# Reading side chains at the surface of ecotin

How can one small protein satisfy a surface that mixes an exposed tryptophan and methionines with charged side chains and open backbone groups? Nonpolar groups favor burial, while polar ones need partners to replace the water they lose. That is the problem posed by this site on ecotin, a protease inhibitor from Enterobacterales.

Target sequence: MEKMMNKVILSLVAAMSLSACAQAVDSLEKVAPYPKAKENQIRHVIELEQKENEGNYQVELIVGKEMMVDCNRQWFGAELDKKDLEGWGYDYYIVSDLNGPMSTMMGCLDNTKKPAFVQANMGQAAFIRYNSKLPIVVYAPKDVDVKYRVWSTSDEVKDSTKK

Starting binder, a 93-residue miniprotein: QQRSEQQLQQEFQEEFERKFFQKLDEYYQQHPDGEDPSEEELQQYAQEILQELADKYPGYQNVDFSPSFMRFLARRYRRRRRRRRRRRRRRRQ

Co-folded model of the target and the binder:
């Protein structure tokens, strides 16, 4: 009995794995003719989960590199350009001109350095509407990592005070 | 009342950039047909702005600005100035 149940569990896991792999290898070209990455670029794709009332959410693009850092704050500059896919009206994004890092100059208690993800400060350009119907397509240099965070708001709307 | 270090760094950078662009506006008003500012002038602007922001951002009184970052801000400013000139030409036509 335990051997039969283990065979059934293994078969279900294998079938689920094959189905997940098929979904994971779906080509971006099935969505639209996004350009291929240039030689020194990587094309990053973010696929968002469907949510109720997606207008209550935003996506923050987070771009940077792993570095060894001391107690100081460090950050990069970078450009994030929003592009229009010609003939389709879909957006894609290009990260370019990574520069720095800048650093504060505090005296640290010791010379210890730790790995940290040092972000680029791209400002409001990094915030994108939450739309699970389209992938977020980001082109970045090979040595730059692309991450994201989802922001949400409550439905609560409050009055101002009249004075 | 406590801002995260990430939020504080972002606020500092936004205000620094705004003040830096104001100094570039003044520079180009006084040098309409001259060369772009030197790297030394850009670094001097950065130090002046750090002094202006020191009380508001005490953790950012001293910042090591890379030359590449200063050139990046100057390029961003020039791009913004070109867009303003194109919009003025279109409105006049």

Every structure and every verdict on binding here comes from computation, and none from measurement. The binder meets ecotin through its first helix, a loop and its third helix. Each step alters the reference, meaning the best design so far, which at first is the starting binder.

## Step 1: Gln6→Trp and Asp64→Tyr

Q: Binder Gln6, in the first helix, hydrogen-bonds to ecotin's Gln119. In the binder's loop, Asp64 pairs backbone to backbone with target Ser103 and rests on Met105. What happens when both become aromatic?

A: The design is expected to be a stronger binder and becomes the reference. Trp6 lies across ecotin's Gln119, Ala120 and Asn121, while Tyr64 keeps the old contacts. Some salt bridges from the third helix also shift. The rings plausibly bury more surface, but this step cannot divide the credit.

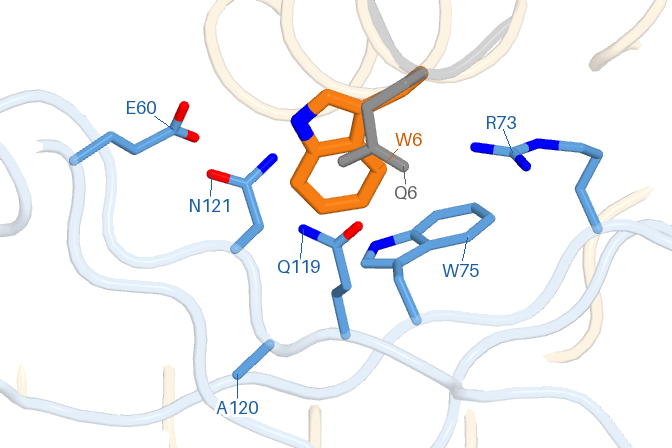
Binder Gln6→Trp near ecotin's Trp75, Gln119, Ala120 and Asn121, with the old side chain gray, the new one orange and target residues blue. Here and below, any dashes link polar atoms that lie close in one sampled model; the text follows the consensus of the predictions, so the two can differ.

## Step 2: Ser66→Phe and Phe72→Ser

Q: Binder Ser66, in the loop, touches target Gly100. Phe72, in the third helix, covers ecotin's Gly77, Ala78, Glu79 and Asn99. What follows from exchanging their side chains?

A: Predicted binding is far weaker, so the reference stays. Phe66 still touches Gly100, and Ser72 offers just a hydrogen bond to target Asn99. Losing the broad ring at 72 is a likely cost, though Phe66 may contribute.

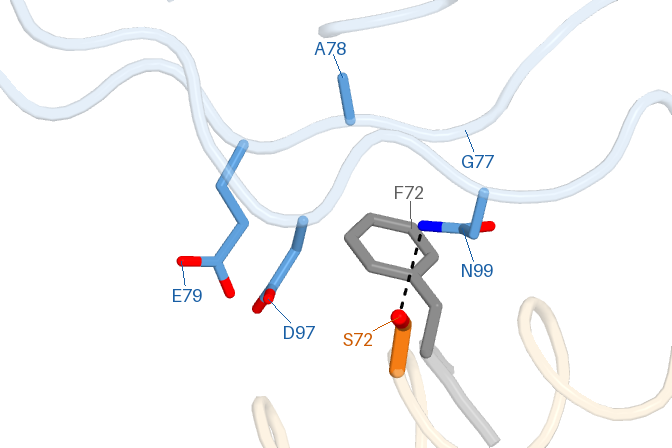
Binder Phe72→Ser with ecotin's Gly77, Ala78, Glu79 and Asn99.

## Step 3: Glu5→Tyr and Ser68→Leu

Q: Binder Glu5, in the first helix, lies against target Arg73, and Ser68, in the third, hydrogen-bonds to the backbone of target Gly100. How do larger, less polar residues fare?

A: This variant is expected to be a much weaker binder and is dropped. No reliable bound arrangement emerges, so its contacts cannot be read. Leucine lacks serine's hydroxyl and may crowd the target backbone, but either substitution could be responsible.

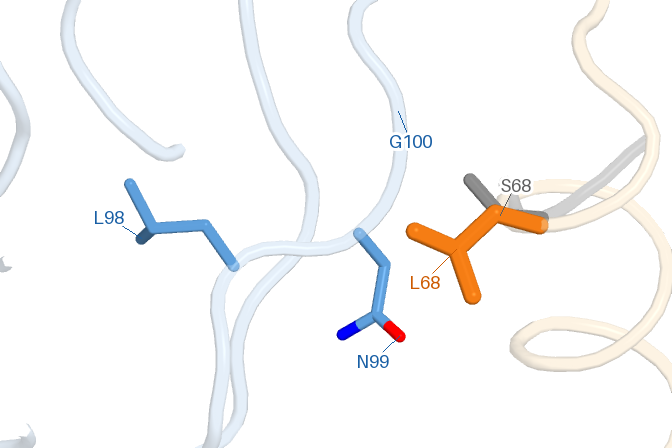
Binder Ser68→Leu with ecotin's Leu98, Asn99 and Gly100.

## Step 4: Tyr64→Val

Q: Binder Tyr64 bonds through its backbone to ecotin's Ser103 and leans on Met105. What does valine do there?

A: The design is predicted to bind more weakly, and tyrosine stays. Valine keeps both contacts, so the partners alone do not explain the loss. A broad ring may cover the target's methionine better than a short, branched side chain.

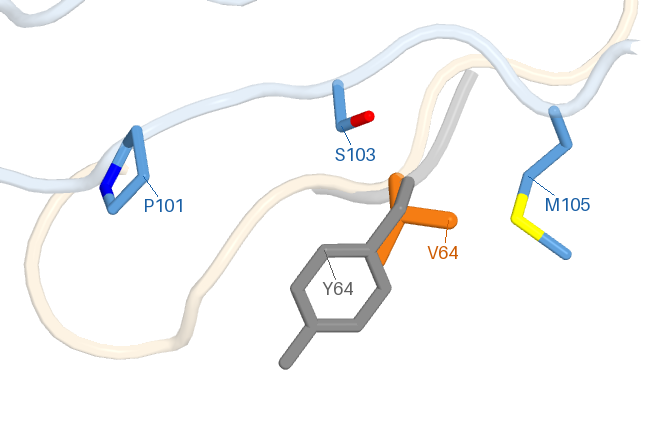
Binder Tyr64→Val with ecotin's Pro101, Ser103 and Met105.

## Step 5: Glu5→Asp and Asn62→Ser

Q: Binder Glu5 touches target Arg73, and the loop's Asn62 shares a backbone hydrogen bond with target Met105. What is the effect of shortening both?

A: Predicted binding is about the same, and the reference is kept. Asp5 forms a salt bridge with ecotin's Arg73, without an evident net benefit. Ser62 preserves the backbone bond, which needs no particular side chain.

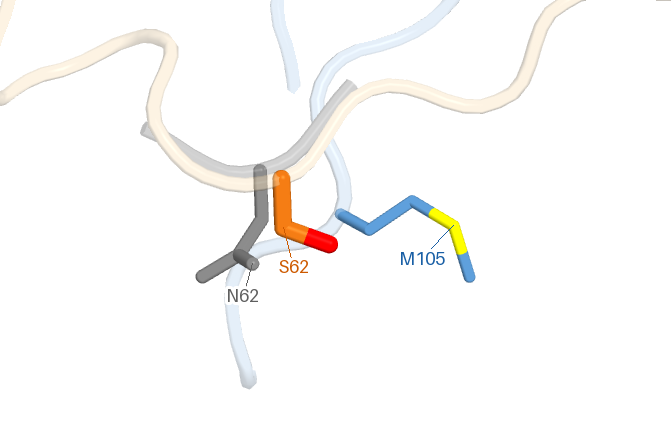
Binder Asn62→Ser beside ecotin's Met105.

## Step 6: Gln9→His and Phe72→Thr

Q: Binder Gln9, in the first helix, rests on ecotin's Trp75, while Phe72 spans target Gly77 to Glu79 and Asn99. How do histidine and threonine compare?

A: A far weaker binder is expected, and neither substitution is kept. The model cannot place this variant with confidence. As in step 2, a small polar residue replaces the ring at 72, which suggests a shared cause, although His9 is not cleared.

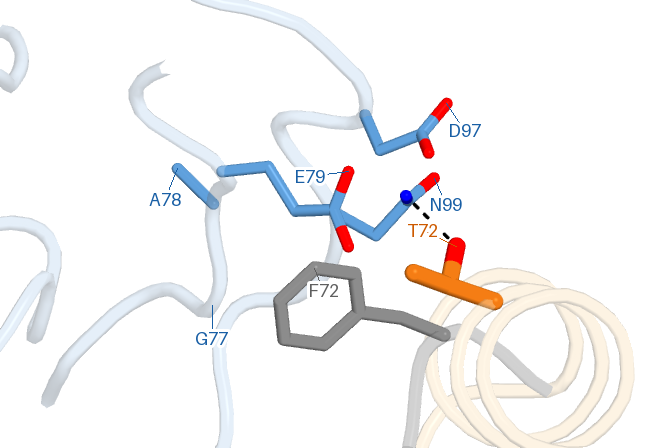
Binder Phe72→Thr with ecotin's Gly77, Ala78, Glu79 and Asn99.

## Step 7: Gln13→Met

Q: Binder Gln13, in the first helix, hydrogen-bonds to ecotin's Trp75 and touches Asn121. What results from putting methionine here?

A: The design is predicted to bind more tightly, and Met13 joins the reference. It packs against target Trp75, giving up the hydrogen bond and the Asn121 contact. A flexible, nonpolar chain probably suits the indole ring better than an amide that must shed water.

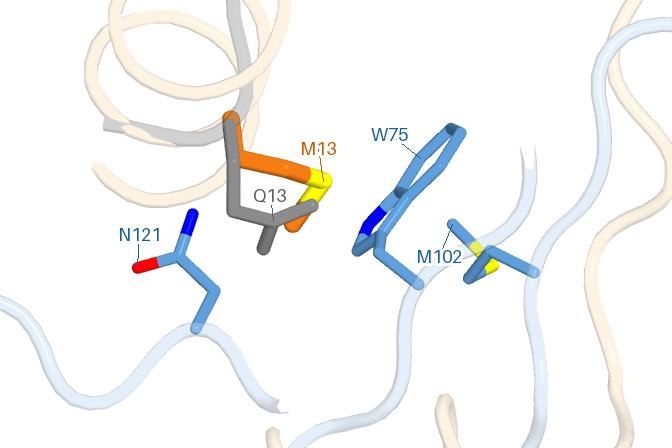
Binder Gln13→Met with ecotin's Trp75, Met102 and Asn121.

## Step 8: Gln9→Leu

Q: One helical turn away, binder Gln9 also lies on target Trp75. How does leucine perform?

A: A stronger binder is expected, and this becomes the reference. Leu9 touches both Trp75 and Arg73 of ecotin. Binder Trp6 now reaches Trp75 too, and Gln10 hydrogen-bonds to target Asn121, while binder Phe12 and Phe69 lose touch with Trp75. The gain likely reflects a snugger nonpolar cluster around that tryptophan.

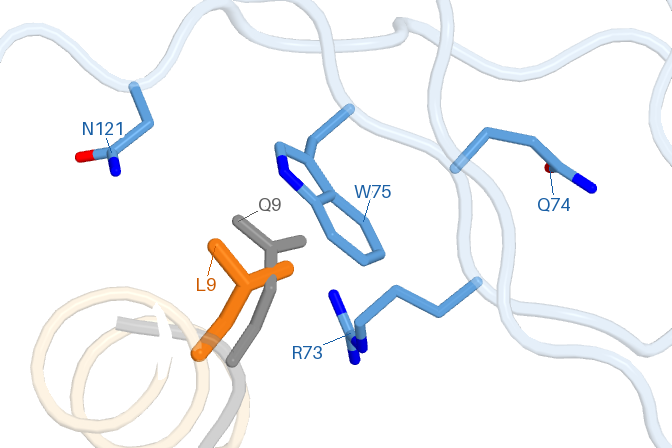
Binder Gln9→Leu with ecotin's Arg73, Trp75 and Asn121.

## Step 9: Phe69→Arg

Q: Binder Phe69, in the third helix, sits against ecotin's Asn99 and Met102. What does arginine bring?

A: The variant is predicted to bind far more weakly, so Phe69 remains. Arg69 hydrogen-bonds to target Asn99 and still touches Met102, while binder Leu9 loses target Arg73. One hydrogen bond probably cannot repay removing a ring and partly burying a charge beside methionine.

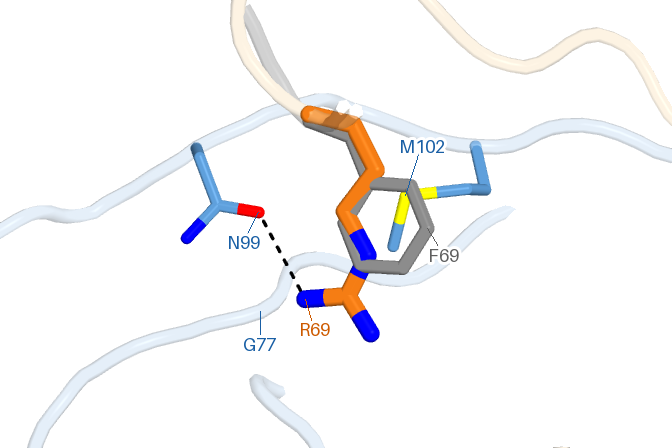
Binder Phe69→Arg with ecotin's Gly77, Asn99 and Met102.

## Step 10: Asn62→Tyr and Phe72→Tyr

Q: Binder Asn62 bonds to the backbone of target Met105, and Phe72 now covers target Ala78, Glu79, Asp97 and Asn99. What do two tyrosines change?

A: Expected binding is essentially level, and the reference stands. Tyr62 keeps the backbone bond. Tyr72 retains all those partners except Ala78, though binder Arg76 loses its salt bridge to target Glu79. Preserving an aromatic ring at 72 may be what makes the pair tolerable.

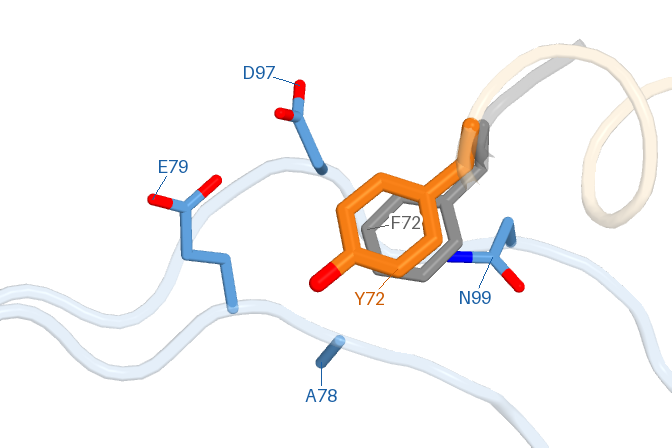
Binder Phe72→Tyr with ecotin's Ala78, Glu79, Asp97 and Asn99.

## Step 11: Trp6→Gln and Tyr64→Asp

Q: Binder Trp6 contacts ecotin's Trp75, Gln119, Ala120 and Asn121, and Tyr64 meets Ser103 and Met105. What if both revert, with Leu9 and Met13 in place?

A: The result is expected to be a weaker binder and is set aside. Gln6 trades broad packing for a hydrogen bond to target Arg73, which binder Glu5 and Leu9 no longer pack against. Asp64 keeps tyrosine's contacts. The two rings, taken together, still appear useful.

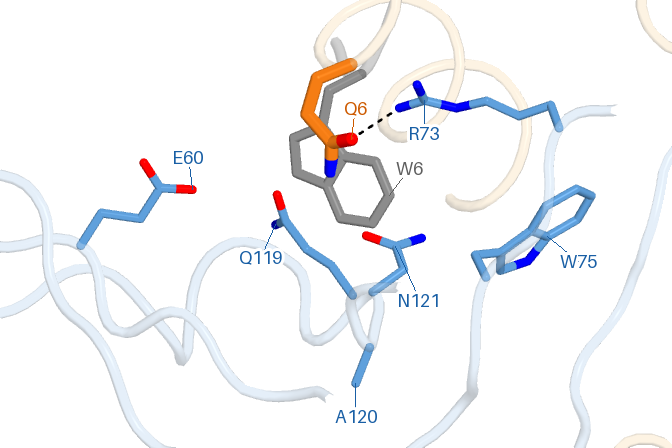
Binder Trp6→Gln with ecotin's Arg73, Trp75, Gln119, Ala120 and Asn121.

## Step 12: Glu5→Gln

Q: In the current reference, binder Glu5 both touches target Arg73 and forms a salt bridge with it. What does removing the charge do?

A: Predicted binding hardly moves, and Glu5 is retained. Gln5 lies against the same arginine and hydrogen-bonds to it, so a neutral partner seems to serve about as well.

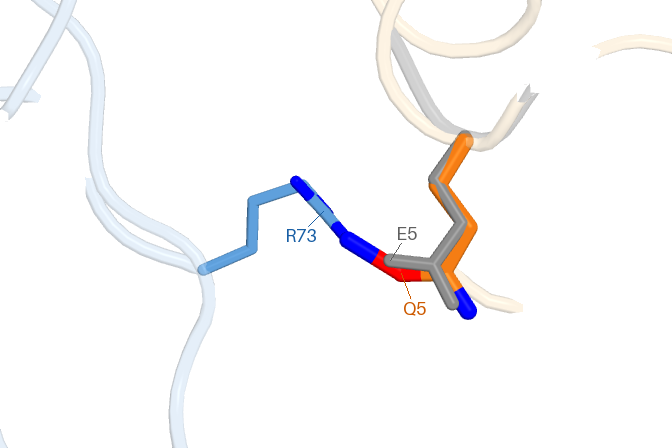
Binder Glu5→Gln beside ecotin's Arg73.

## Step 13: Trp6→Asn and Arg79→His

Q: Binder Trp6 covers ecotin's Trp75 and Gln119 to Asn121. Arg79, in the binder's third helix, forms a salt bridge with target Glu79. How do asparagine and histidine fare?

A: This design is predicted to bind more weakly and is not carried forward. Asn6 hydrogen-bonds to target Arg73, His79 finds no lasting partner, and binder Arg75 loses its salt bridge to target Asp97. Reduced packing and lost charge pairing could both contribute.

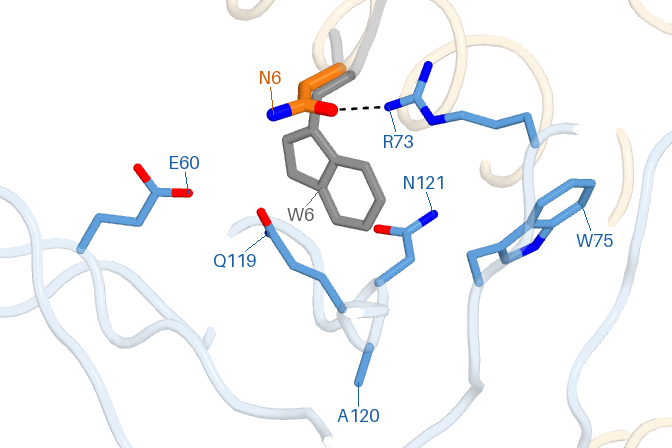
Binder Trp6→Asn with ecotin's Arg73, Trp75, Gln119, Ala120 and Asn121.

## Step 14: Phe72→Leu and Arg76→His

Q: Binder Phe72 rests on ecotin's Ala78, Glu79, Asp97 and Asn99, and Arg76, a turn further along, pairs with that same glutamate. What follows when both are replaced?

A: A weaker binder is expected, leaving the reference unchanged. Leu72 only grazes target Glu79, Asp97 and Asn99, and His76 makes a hydrogen bond in place of the salt bridge. Leucine may lack the ring's reach, but the two effects cannot be separated.

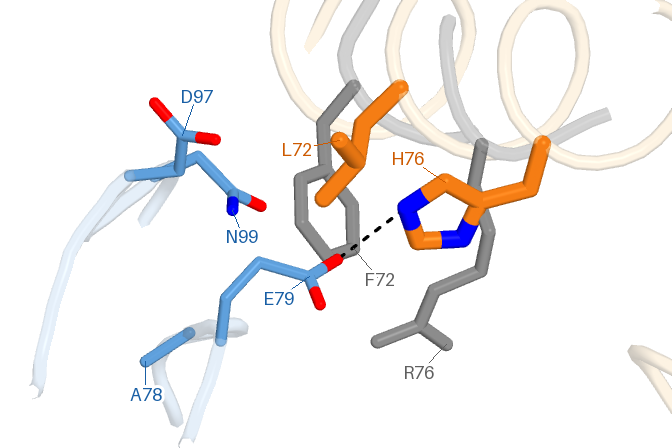
Binder Phe72→Leu and Arg76→His with ecotin's Ala78, Glu79, Asp97 and Asn99.

## Step 15: Glu5→Arg

Q: Binder Glu5 is paired with ecotin's Arg73. What happens when its charge is reversed?

A: The design is predicted to bind about as well, and the reference holds. Arg5 puts a positive charge near the target's arginine, so the contacts do not explain the tolerance. Perhaps water screens the charges at this position.

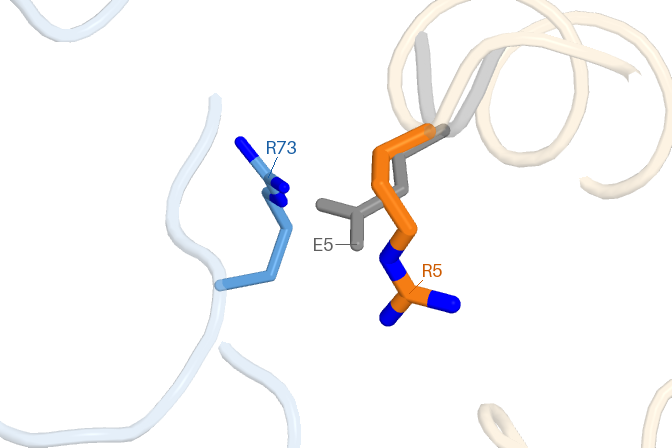
Binder Glu5→Arg beside ecotin's Arg73.

## Step 16: Asn62→Gln

Q: Binder Asn62 hydrogen-bonds to target Met105 through the main chain. What does one more methylene group do?

A: No appreciable change in binding is predicted, and Asn62 stays. Gln62 keeps the bond, as serine and tyrosine do, suggesting that this position contributes mainly through its backbone.

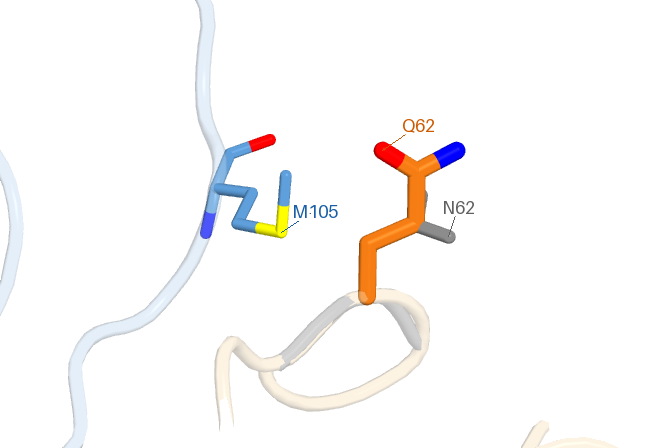
Binder Asn62→Gln beside ecotin's Met105.

## The resulting design

The best design is the reference from step 8, carrying Gln6→Trp, Gln9→Leu, Gln13→Met and Asp64→Tyr. It is expected to be a far stronger binder than the starting design, and its interface is modelled with confidence.

Final sequence: QQRSEWQLLQEFMEEFERKFFQKLDEYYQQHPDGEDPSEEELQQYAQEILQELADKYPGYQNVYFSPSFMRFLARRYRRRRRRRRRRRRRRRQ

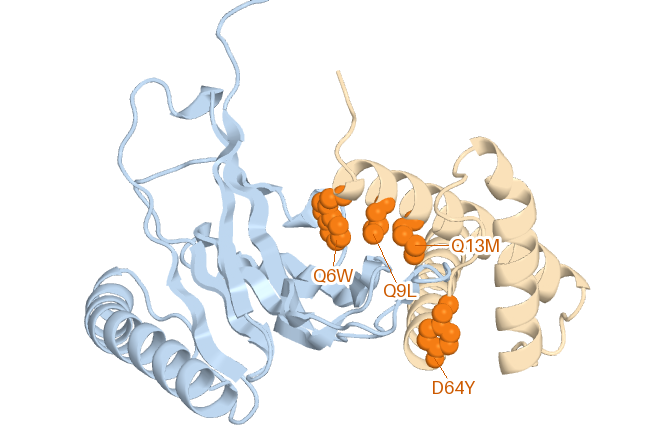
The final complex, with ecotin pale blue, the binder pale orange and side chains that differ from the start as orange spheres.

## What ecotin wants from a binder

The predictions favor nonpolar packing around ecotin's Trp75, with leucine at binder position 9 and methionine at 13, each supported by a single substitution. Tryptophan at 6 extends this cover to target Gln119 through Asn121, although it is never changed alone.

In the binder's loop, they favor tyrosine over valine at 64, against target Met105. The backbones of binder residues 62 and 64 pair with target Met105 and Ser103. The side chain at 62 appears permissive, and position 5 accepts either charge or a neutral amide.

In the third helix, they favor phenylalanine at 69, beside target Met102, and an aromatic ring at 72. On the less direct evidence of paired substitutions, Ser68 is worth keeping near target Gly100, as are the arginines facing target Glu79 and Asp97.

The changes to avoid are arginine at 69 and, probably, smaller side chains at 6 and 72. At these positions, trading broad packing for a lone hydrogen bond repeatedly accompanies weaker predicted binding.